The target is an RNA polymerase sigma subunit from Actinomycetes, or possibly one domain of it. Sigma subunits direct bacterial RNA polymerase to promoters.

Target sequence: MSTDEESFRRWAGERQLALLRTAVLLTGDRHRAEDLVQEALTKVALRWRRLRDDNPEAYARQIIVRDNISAWRKRRREVLVEPVAHRSVPDHAPLSERRILLDQALAALTPRQRAVVVLRYYDDLTERAAADVLGVSVGTVKSQTHLALLRLRQAAPELAELLGEES

The site is a mostly helical surface, rich in leucine and edged with charged residues. A helical minibinder of 63 residues lies against it.

Starting binder: MKDESKSDAKIAIVIRALLFYLVQENDDEIIDFLEEIIKDPDDEVRRIANLALEFFKELKKKE

Predicted complex (target, then binder):
Amino acid sequence: MSTDEESFRRWAGERQLALLRTAVLLTGDRHRAEDLVQEALTKVALRWRRLRDDNPEAYARQIIVRDNISAWRKRRREVLVEPVAHRSVPDHAPLSERRILLDQALAALTPRQRAVVVLRYYDDLTERAAADVLGVSVGTVKSQTHLALLRLRQAAPELAELLGEES
Amino acid sequence: MKDESKSDAKIAIVIRALLFYLVQENDDEIIDFLEEIIKDPDDEVRRIANLALEFFKELKKKE
């Protein structure tokens, strides 16, 4: 086992959970998130000798974000709607209903808008770092952030007070 | 004269709390996160963190 292989596995072990959480927020689907992370880690592994002295985490994020957007373009919507969605009233507490509300609010964003929100606010990247990950300008990050916030206010009116309506 | 930075801080707190909630199955981590933010020296940040905390505590109320 080479020293390069050991250093990659250590790095991946330290970063896998954070990358998975980012991918879950981007996709809304645990299985697709796991696939995205594994593909990204594979690509990092293939380039590890070069990336170890650069920013391998940023490279992995770039792959995850861009592959998710590409997959979305190939398919409009993959979520299967259960035919008996009119089952009895949910038995769960209001927490379950509000989780569904929040998931739907994020689903109302375009994949790029969702990525900007996740990268800027969950991963705490600067506008420039988010722009580099997305392959867009800082101006585009700013405009997509603005549009994403407007859509969130519209999709989840219950959050409008917290998000500070524009007036 | 830095109205944008206060607005940005408020939005960031709310959105971070929402995103943490979505990746966590346990509301206690969100509550712990927000209870750390209510110690912020900025009065506006504290006010917004308390509003968010109230919102997530109502979520937890199972009614």

On the target, Leu25, Leu102, Leu149, Leu159, Leu162 and Leu163 offer nonpolar surface, alongside the rings of Tyr121 and Tyr122. Its charged residues here include Arg21, Arg98, Arg99, Asp124 and Glu158. The starting binder meets the site mainly with its first helix, from Ile11 to Val23, while its third helix adds Phe55 and Leu59. Every structure and every effect on binding described here is computed rather than measured. Each variant is built on the baseline, the best design up to that point, and all mutations are in the binder.

The first variant combines Ala17→Ser, Val23→Ala and Lys62→Glu, and predicted affinity increases. Lys62 only grazes target Pro94, whereas Glu62 forms a salt bridge with target Arg98, a plausible source of the gain. Ala23 keeps valine's contacts with target Arg21, Leu25 and Tyr122 using less bulk, and position 17 has no stable partner before or after. The contributions cannot be separated, and all three mutations enter the baseline.

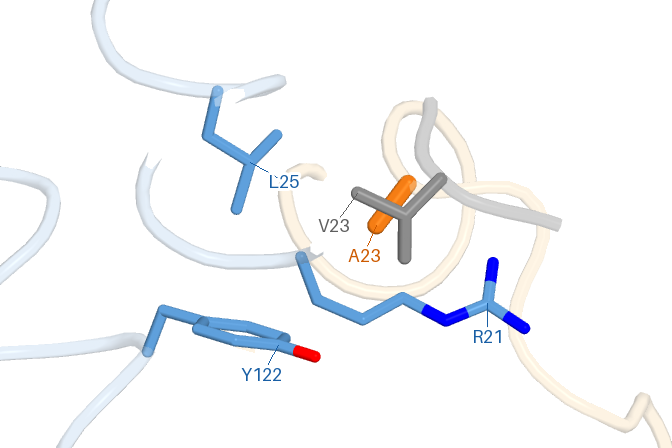
Val23→Ala beside target Arg21, Leu25 and Tyr122, with the old side chain in gray, the new one in orange and target residues in blue. Each close-up shows one of several predicted models, with close polar atoms joined by dashes; the text follows the consensus of the predictions, so the two can differ.

With Leu22→Val and Glu58→Gln, predicted affinity is far lower. Val22 keeps the backbone hydrogen bond to target Arg99, but its packing shifts from target Arg99 and Leu102 to Leu25 and Leu106. Valine is shorter and less suited to a helix, so it may seat this part of the binder poorly. Position 58 remains at the fringe of target Arg98.

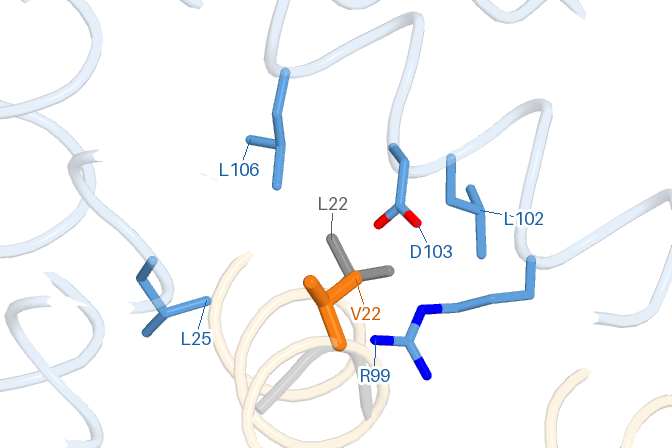
Leu22→Val among target Leu25, Arg99, Leu102 and Leu106.

Ile11→Val with Tyr21→Trp is strongly disfavored by the calculation. In the baseline, Ile11 rests on target Tyr121, Leu149 and Leu163, and Tyr21 on target Arg99 and Leu102. The variant cannot be placed reliably, so there are no new contacts to read. Valine may leave a gap, or tryptophan may be too large for its place.

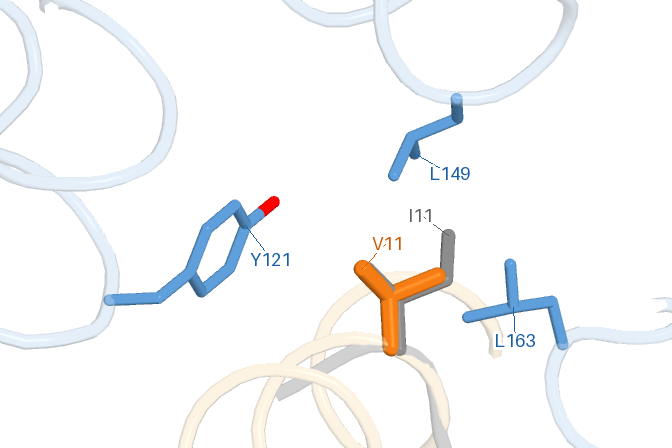
Ile11→Val with target Tyr121, Leu149 and Leu163.

Next come Ala23→Ile and Glu63→His, and predicted affinity decreases. Ile23 adds target Val24 to alanine's contacts, a reminder that touching more residues need not make a better design. His63 gives up the salt bridge to target Arg99, and binder Glu62 loses its own to target Arg98. Crowding at position 23 and lost charge pairing are both possible causes.

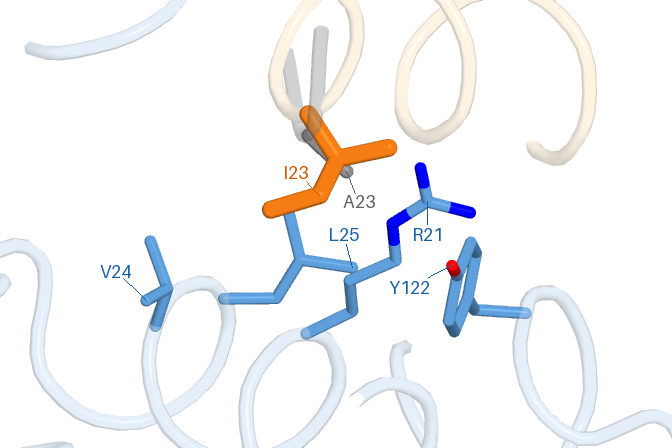
Ala23→Ile with target Arg21, Val24, Leu25 and Tyr122.

For Ser7→Arg with Phe55→Tyr, predicted affinity is higher. Tyr55 lies against target Glu158 and Leu162 as phenylalanine does, and adds a hydrogen bond to Glu158. A ring tipped with a hydroxyl seems well suited to a spot where nonpolar surface meets a carboxylate. Arg7 may also help, since it brushes target Glu166 and Ser167 where serine has no lasting contact. Both mutations are carried forward.

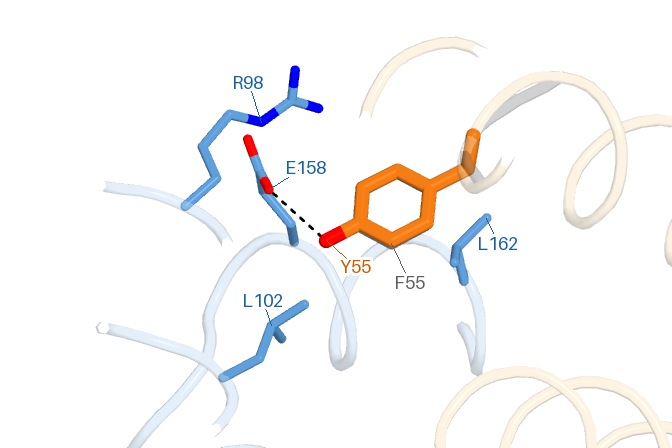
Phe55→Tyr with target Arg98, Leu102, Glu158 and Leu162.

Gln24→Ser and Glu25→Gly leave predicted affinity about the same. Both loop positions let go of the target: Gln24's faint contact with target Arg99 disappears, as do Glu25's salt bridge to target Arg21 and hydrogen bond to target Tyr122. These interactions apparently add little overall, perhaps because water competes for them. The baseline stays as it is.

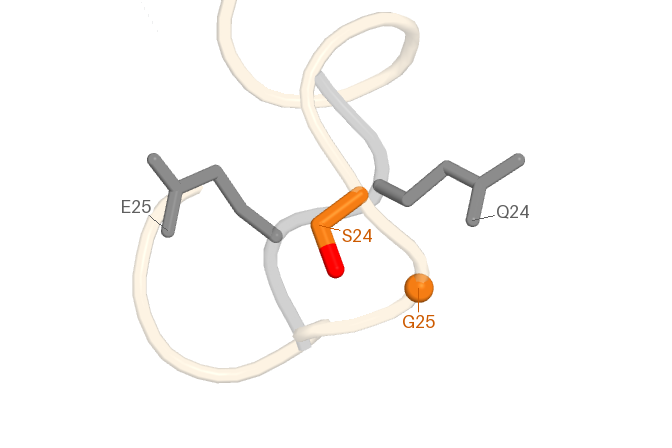
Gln24→Ser and Glu25→Gly, with the old binder laid onto the new pose and no target residue near enough to draw.

When Tyr21→Asn is paired with Glu25→Ala, predicted affinity decreases sharply. No dependable bound arrangement emerges. Since the previous variant tolerates losing the Glu25 side chain, suspicion falls on position 21, where a short, polar asparagine is unlikely to replace a ring lying against target Arg99 and Leu102.

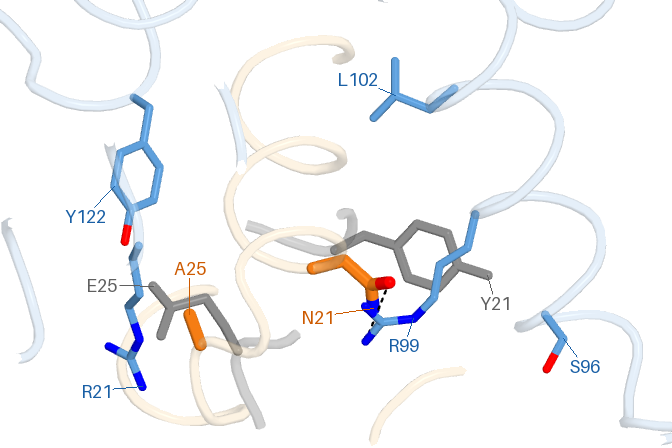
Tyr21→Asn and Glu25→Ala with target Arg21, Arg99, Leu102 and Tyr122.

A variant carrying Phe20→Trp, Glu25→Gln and Glu58→Arg has much lower predicted affinity. Trp20 still leans on target Tyr122, gaining no new partner for its size. Gln25 keeps the hydrogen bond to that tyrosine but has no charge to pair with target Arg21. Arg58 brings a positive charge close to target Arg98, and the salt bridges from binder Glu29 to target Arg21 and binder Glu63 to target Arg99 are lost. Repulsion is a reasonable suspect, though the larger ring may share the blame.

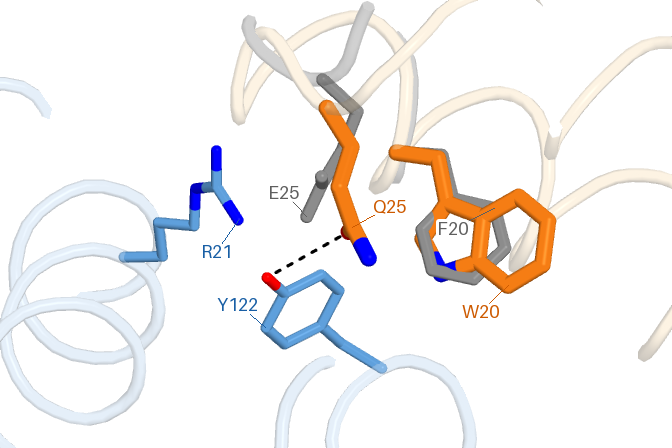
Phe20→Trp and Glu25→Gln with target Arg21 and Tyr122.

Ala23→Asp together with Leu51→Ala is disfavored by the calculation. Asp23 gains a salt bridge to target Arg21 and a hydrogen bond to target Tyr122, but loses alanine's contact with target Leu25. The cost of stripping water from a carboxylate may outweigh those bonds. Position 51 only skims target Leu162 in either form, although shortening it could loosen the binder's own packing.

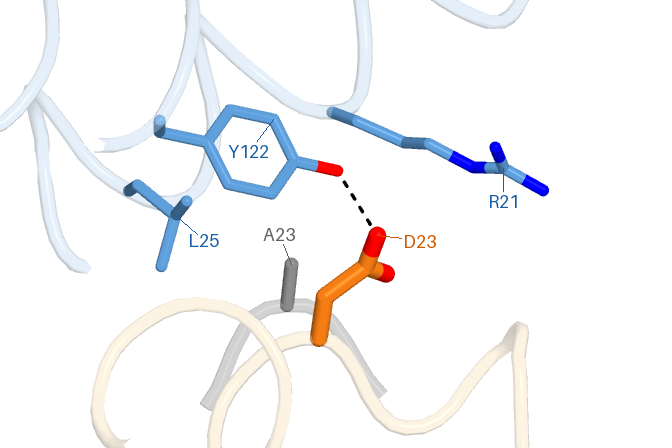
Ala23→Asp with target Arg21, Leu25 and Tyr122.

With Tyr21→Gln, Glu58→Tyr and Glu62→Tyr, predicted affinity is far lower. The binder's position becomes too uncertain to assign contacts. The mutations remove both the ring that meets target Arg99 and Leu102 and the negative charges near target Arg98, and either loss could matter.

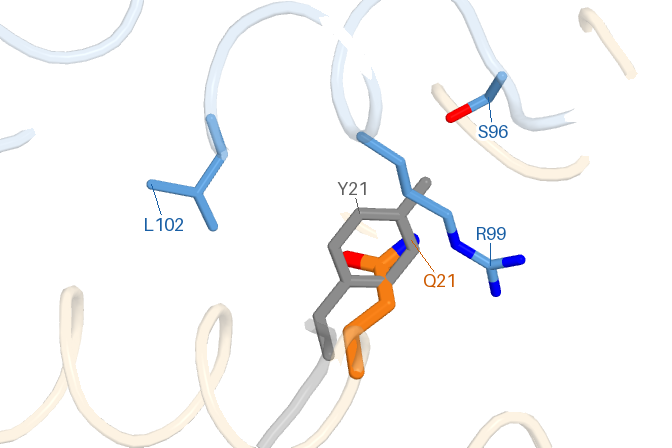
Tyr21→Gln with target Ser96, Arg99 and Leu102.

Leu18→Phe and Tyr21→His bring a large decrease in predicted affinity. Phe18 holds on to target Leu102 but loses Leu159, while His21 scarcely reaches target Arg99 and Leu102. Binder Tyr55 also loses its hydrogen bond to target Glu158. Tryptophan, asparagine, glutamine and histidine at position 21 have now all accompanied large losses. This suggests a specific fit for tyrosine, although none of them is tested alone.

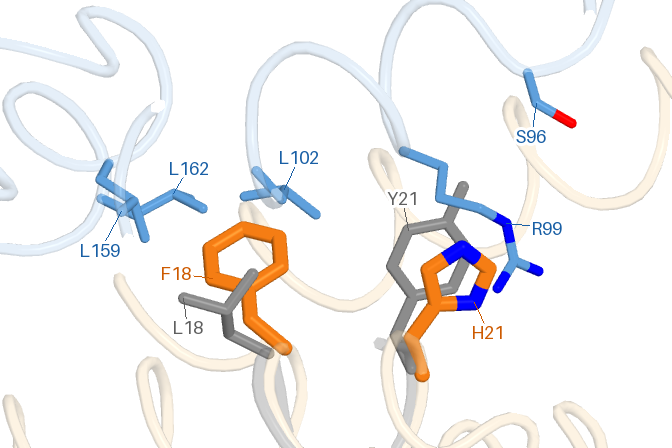
Leu18→Phe and Tyr21→His with target Arg99, Leu102, Leu159 and Leu162.

The pair Arg16→Tyr and Glu29→Asp is heavily disfavored by the calculation. Arg16 forms a salt bridge with target Asp124 and a hydrogen bond to the backbone of target Tyr121, and Tyr16 trades both for packing against target Tyr122. Asp29, one carbon shorter than glutamate, no longer pairs with target Arg21. Both positions may need reach as well as the appropriate charge.

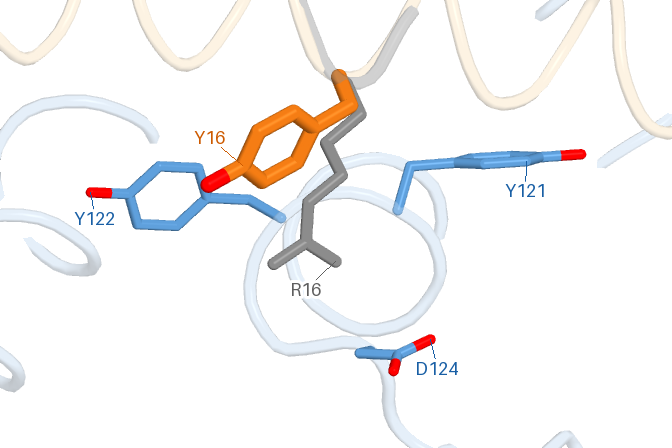
Arg16→Tyr with target Tyr121, Tyr122 and Asp124.

After Arg7→Tyr and Leu22→Trp, predicted affinity is much lower. The complex cannot be modelled with confidence. In the baseline, Arg7 is peripheral, whereas Leu22 sits against target Arg99 and makes a backbone hydrogen bond to it, so the bulky tryptophan is the likelier problem. Taken with the valine variant, this hints that position 22 needs leucine's size and shape.

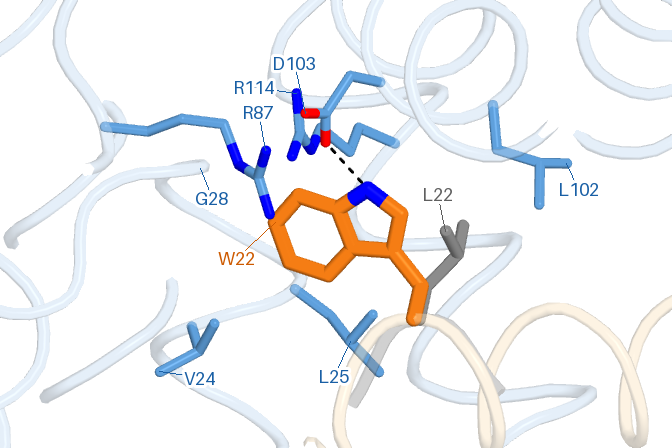
Leu22→Trp with target residues including Val24, Leu25, Leu102 and Asp103.

Phe20→Ile with Phe33→Tyr is favored by the calculation. Ile20 meets target Tyr122 just as phenylalanine does, and position 33, in the second helix, has no persistent target contact in either form. Elsewhere, binder Glu25 picks up a salt bridge to target Arg30. These contacts do not clearly explain the gain. Both mutations join the baseline.

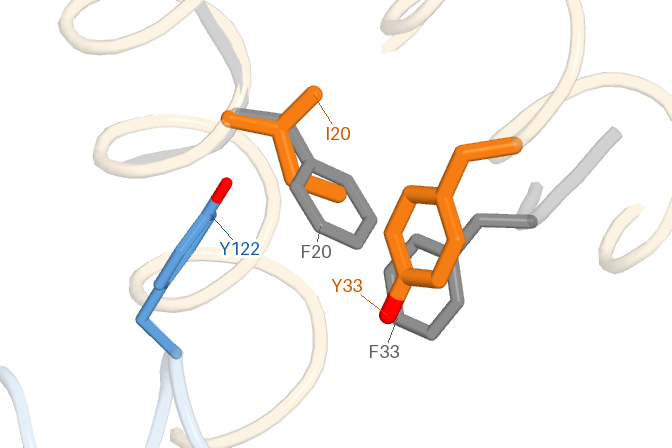
Phe20→Ile and Phe33→Tyr with target Tyr122.

In the variant with Ile15→Met and Leu51→Phe, predicted affinity decreases steeply. Met15 keeps target Tyr121 and Leu149 and extends to Leu152 and Leu163, while Phe51 settles more fully onto target Leu162. Against that, binder Ala23 loses contact with target Arg21, and binder Glu58 loses a salt bridge to target Arg98. The new side chains may shift the binder on the site, but the contacts alone do not account for so large a loss.

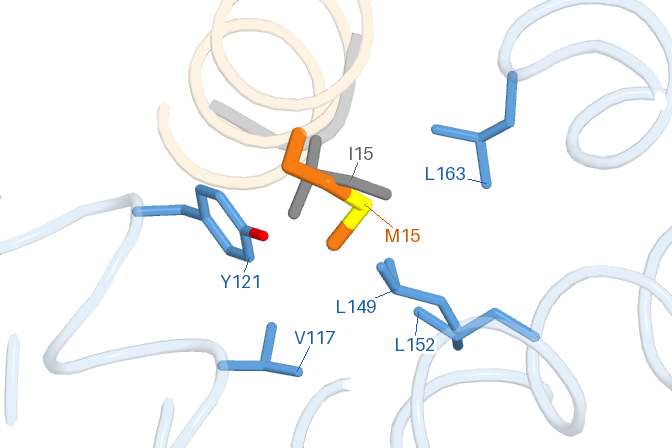
Ile15→Met with target Tyr121, Leu149, Leu152 and Leu163.

Ile20→Gln and Leu59→Ile give far lower predicted affinity. Each position keeps its partner, target Tyr122 and Arg98 respectively. However, binder Arg16 loses its hydrogen bond to the backbone of target Tyr121, and binder Leu19 loses contact with target Val118. A polar residue at 20 or altered branching at 59 may disturb how the first helix sits.

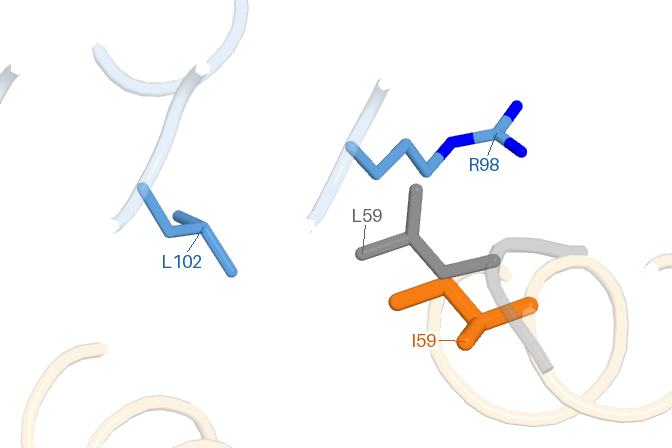
Leu59→Ile with target Arg98 and Leu102.

Combining Lys10→Pro with Glu25→Val is strongly disfavored by the calculation. Pro10 retains only a trace of lysine's contact with target Leu163, and Val25 rests on target Arg21 in place of the salt bridge to target Arg30. Binder Ile11 also parts from target Tyr121, and binder Leu18 from target Leu159. Proline lacks the backbone hydrogen that a helix uses for bonding, so distortion of the first helix is a likely explanation.

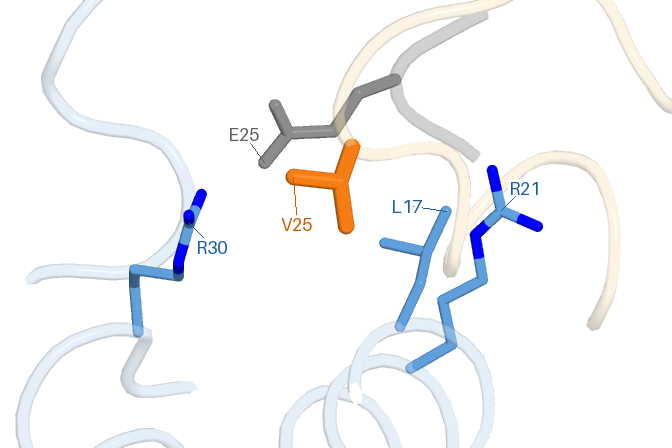
Glu25→Val with target Leu17, Arg21 and Arg30.

With Lys6→Ile and Gln24→Thr, predicted affinity increases. Position 6 has no regular target partner before or after, and Thr24 gains just a light contact with target Arg21. Other changes even look unhelpful: binder Lys60 approaches the like charge of target Arg99, and binder Leu22 loses contact with target Leu102. The contacts leave this gain unexplained. Both mutations are kept.

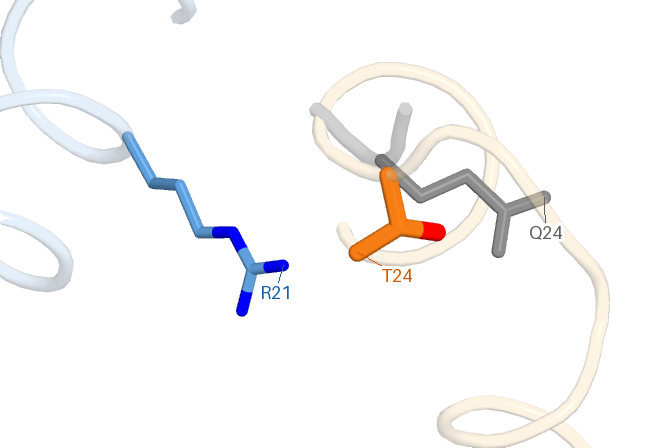
Gln24→Thr with target Arg21.

This variant is the best design overall, with far higher predicted affinity than the starting binder. It carries Lys6→Ile, Ser7→Arg, Ala17→Ser, Phe20→Ile, Val23→Ala, Gln24→Thr, Phe33→Tyr, Phe55→Tyr and Lys62→Glu. Its interface is modelled confidently, and binder Arg7 now forms a salt bridge with target Glu166.

Final binder: MKDESIRDAKIAIVIRSLLIYLATENDDEIIDYLEEIIKDPDDEVRRIANLALEYFKELKKEE

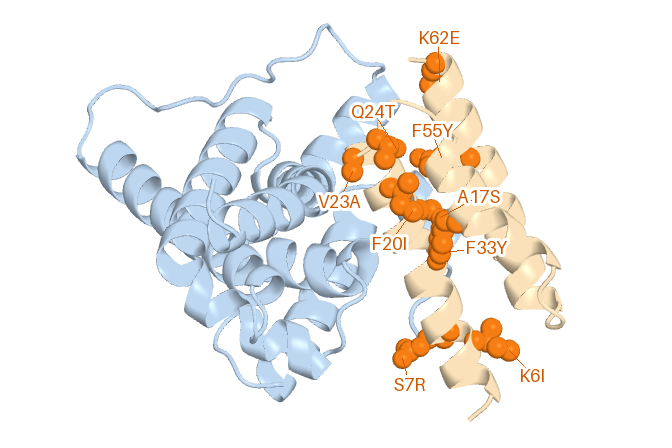
The whole final complex, with the target in pale blue, the binder in pale orange and side chains that differ from the start as orange spheres.

Against this target, the predictions favor an unbroken first helix with a closely fitted nonpolar face. Binder Ile11, Val14, Ile15, Leu18 and Leu19 cover the target's leucines and Tyr121. Tyrosine at binder position 21 and leucine at 22 appear especially hard to replace beside target Arg99. Near target Tyr122, the favored designs have a compact hydrophobic isoleucine at 20 and a small alanine at 23.

Around that face, the predictions favor complementary polar groups: binder Arg16 reaching the target backbone at Tyr121, binder Tyr55 bonding to target Glu158, and binder glutamates at 29, 62 and 63 facing target Arg21, Arg98 and Arg99 respectively. Because every variant changes several residues, these preferences are inferences. With that caution, the predictions argue against proline in the first helix, larger or charged residues at 23, tryptophan or glutamine at 20, a positive charge at 58, and reshaping the nonpolar face merely to add contacts.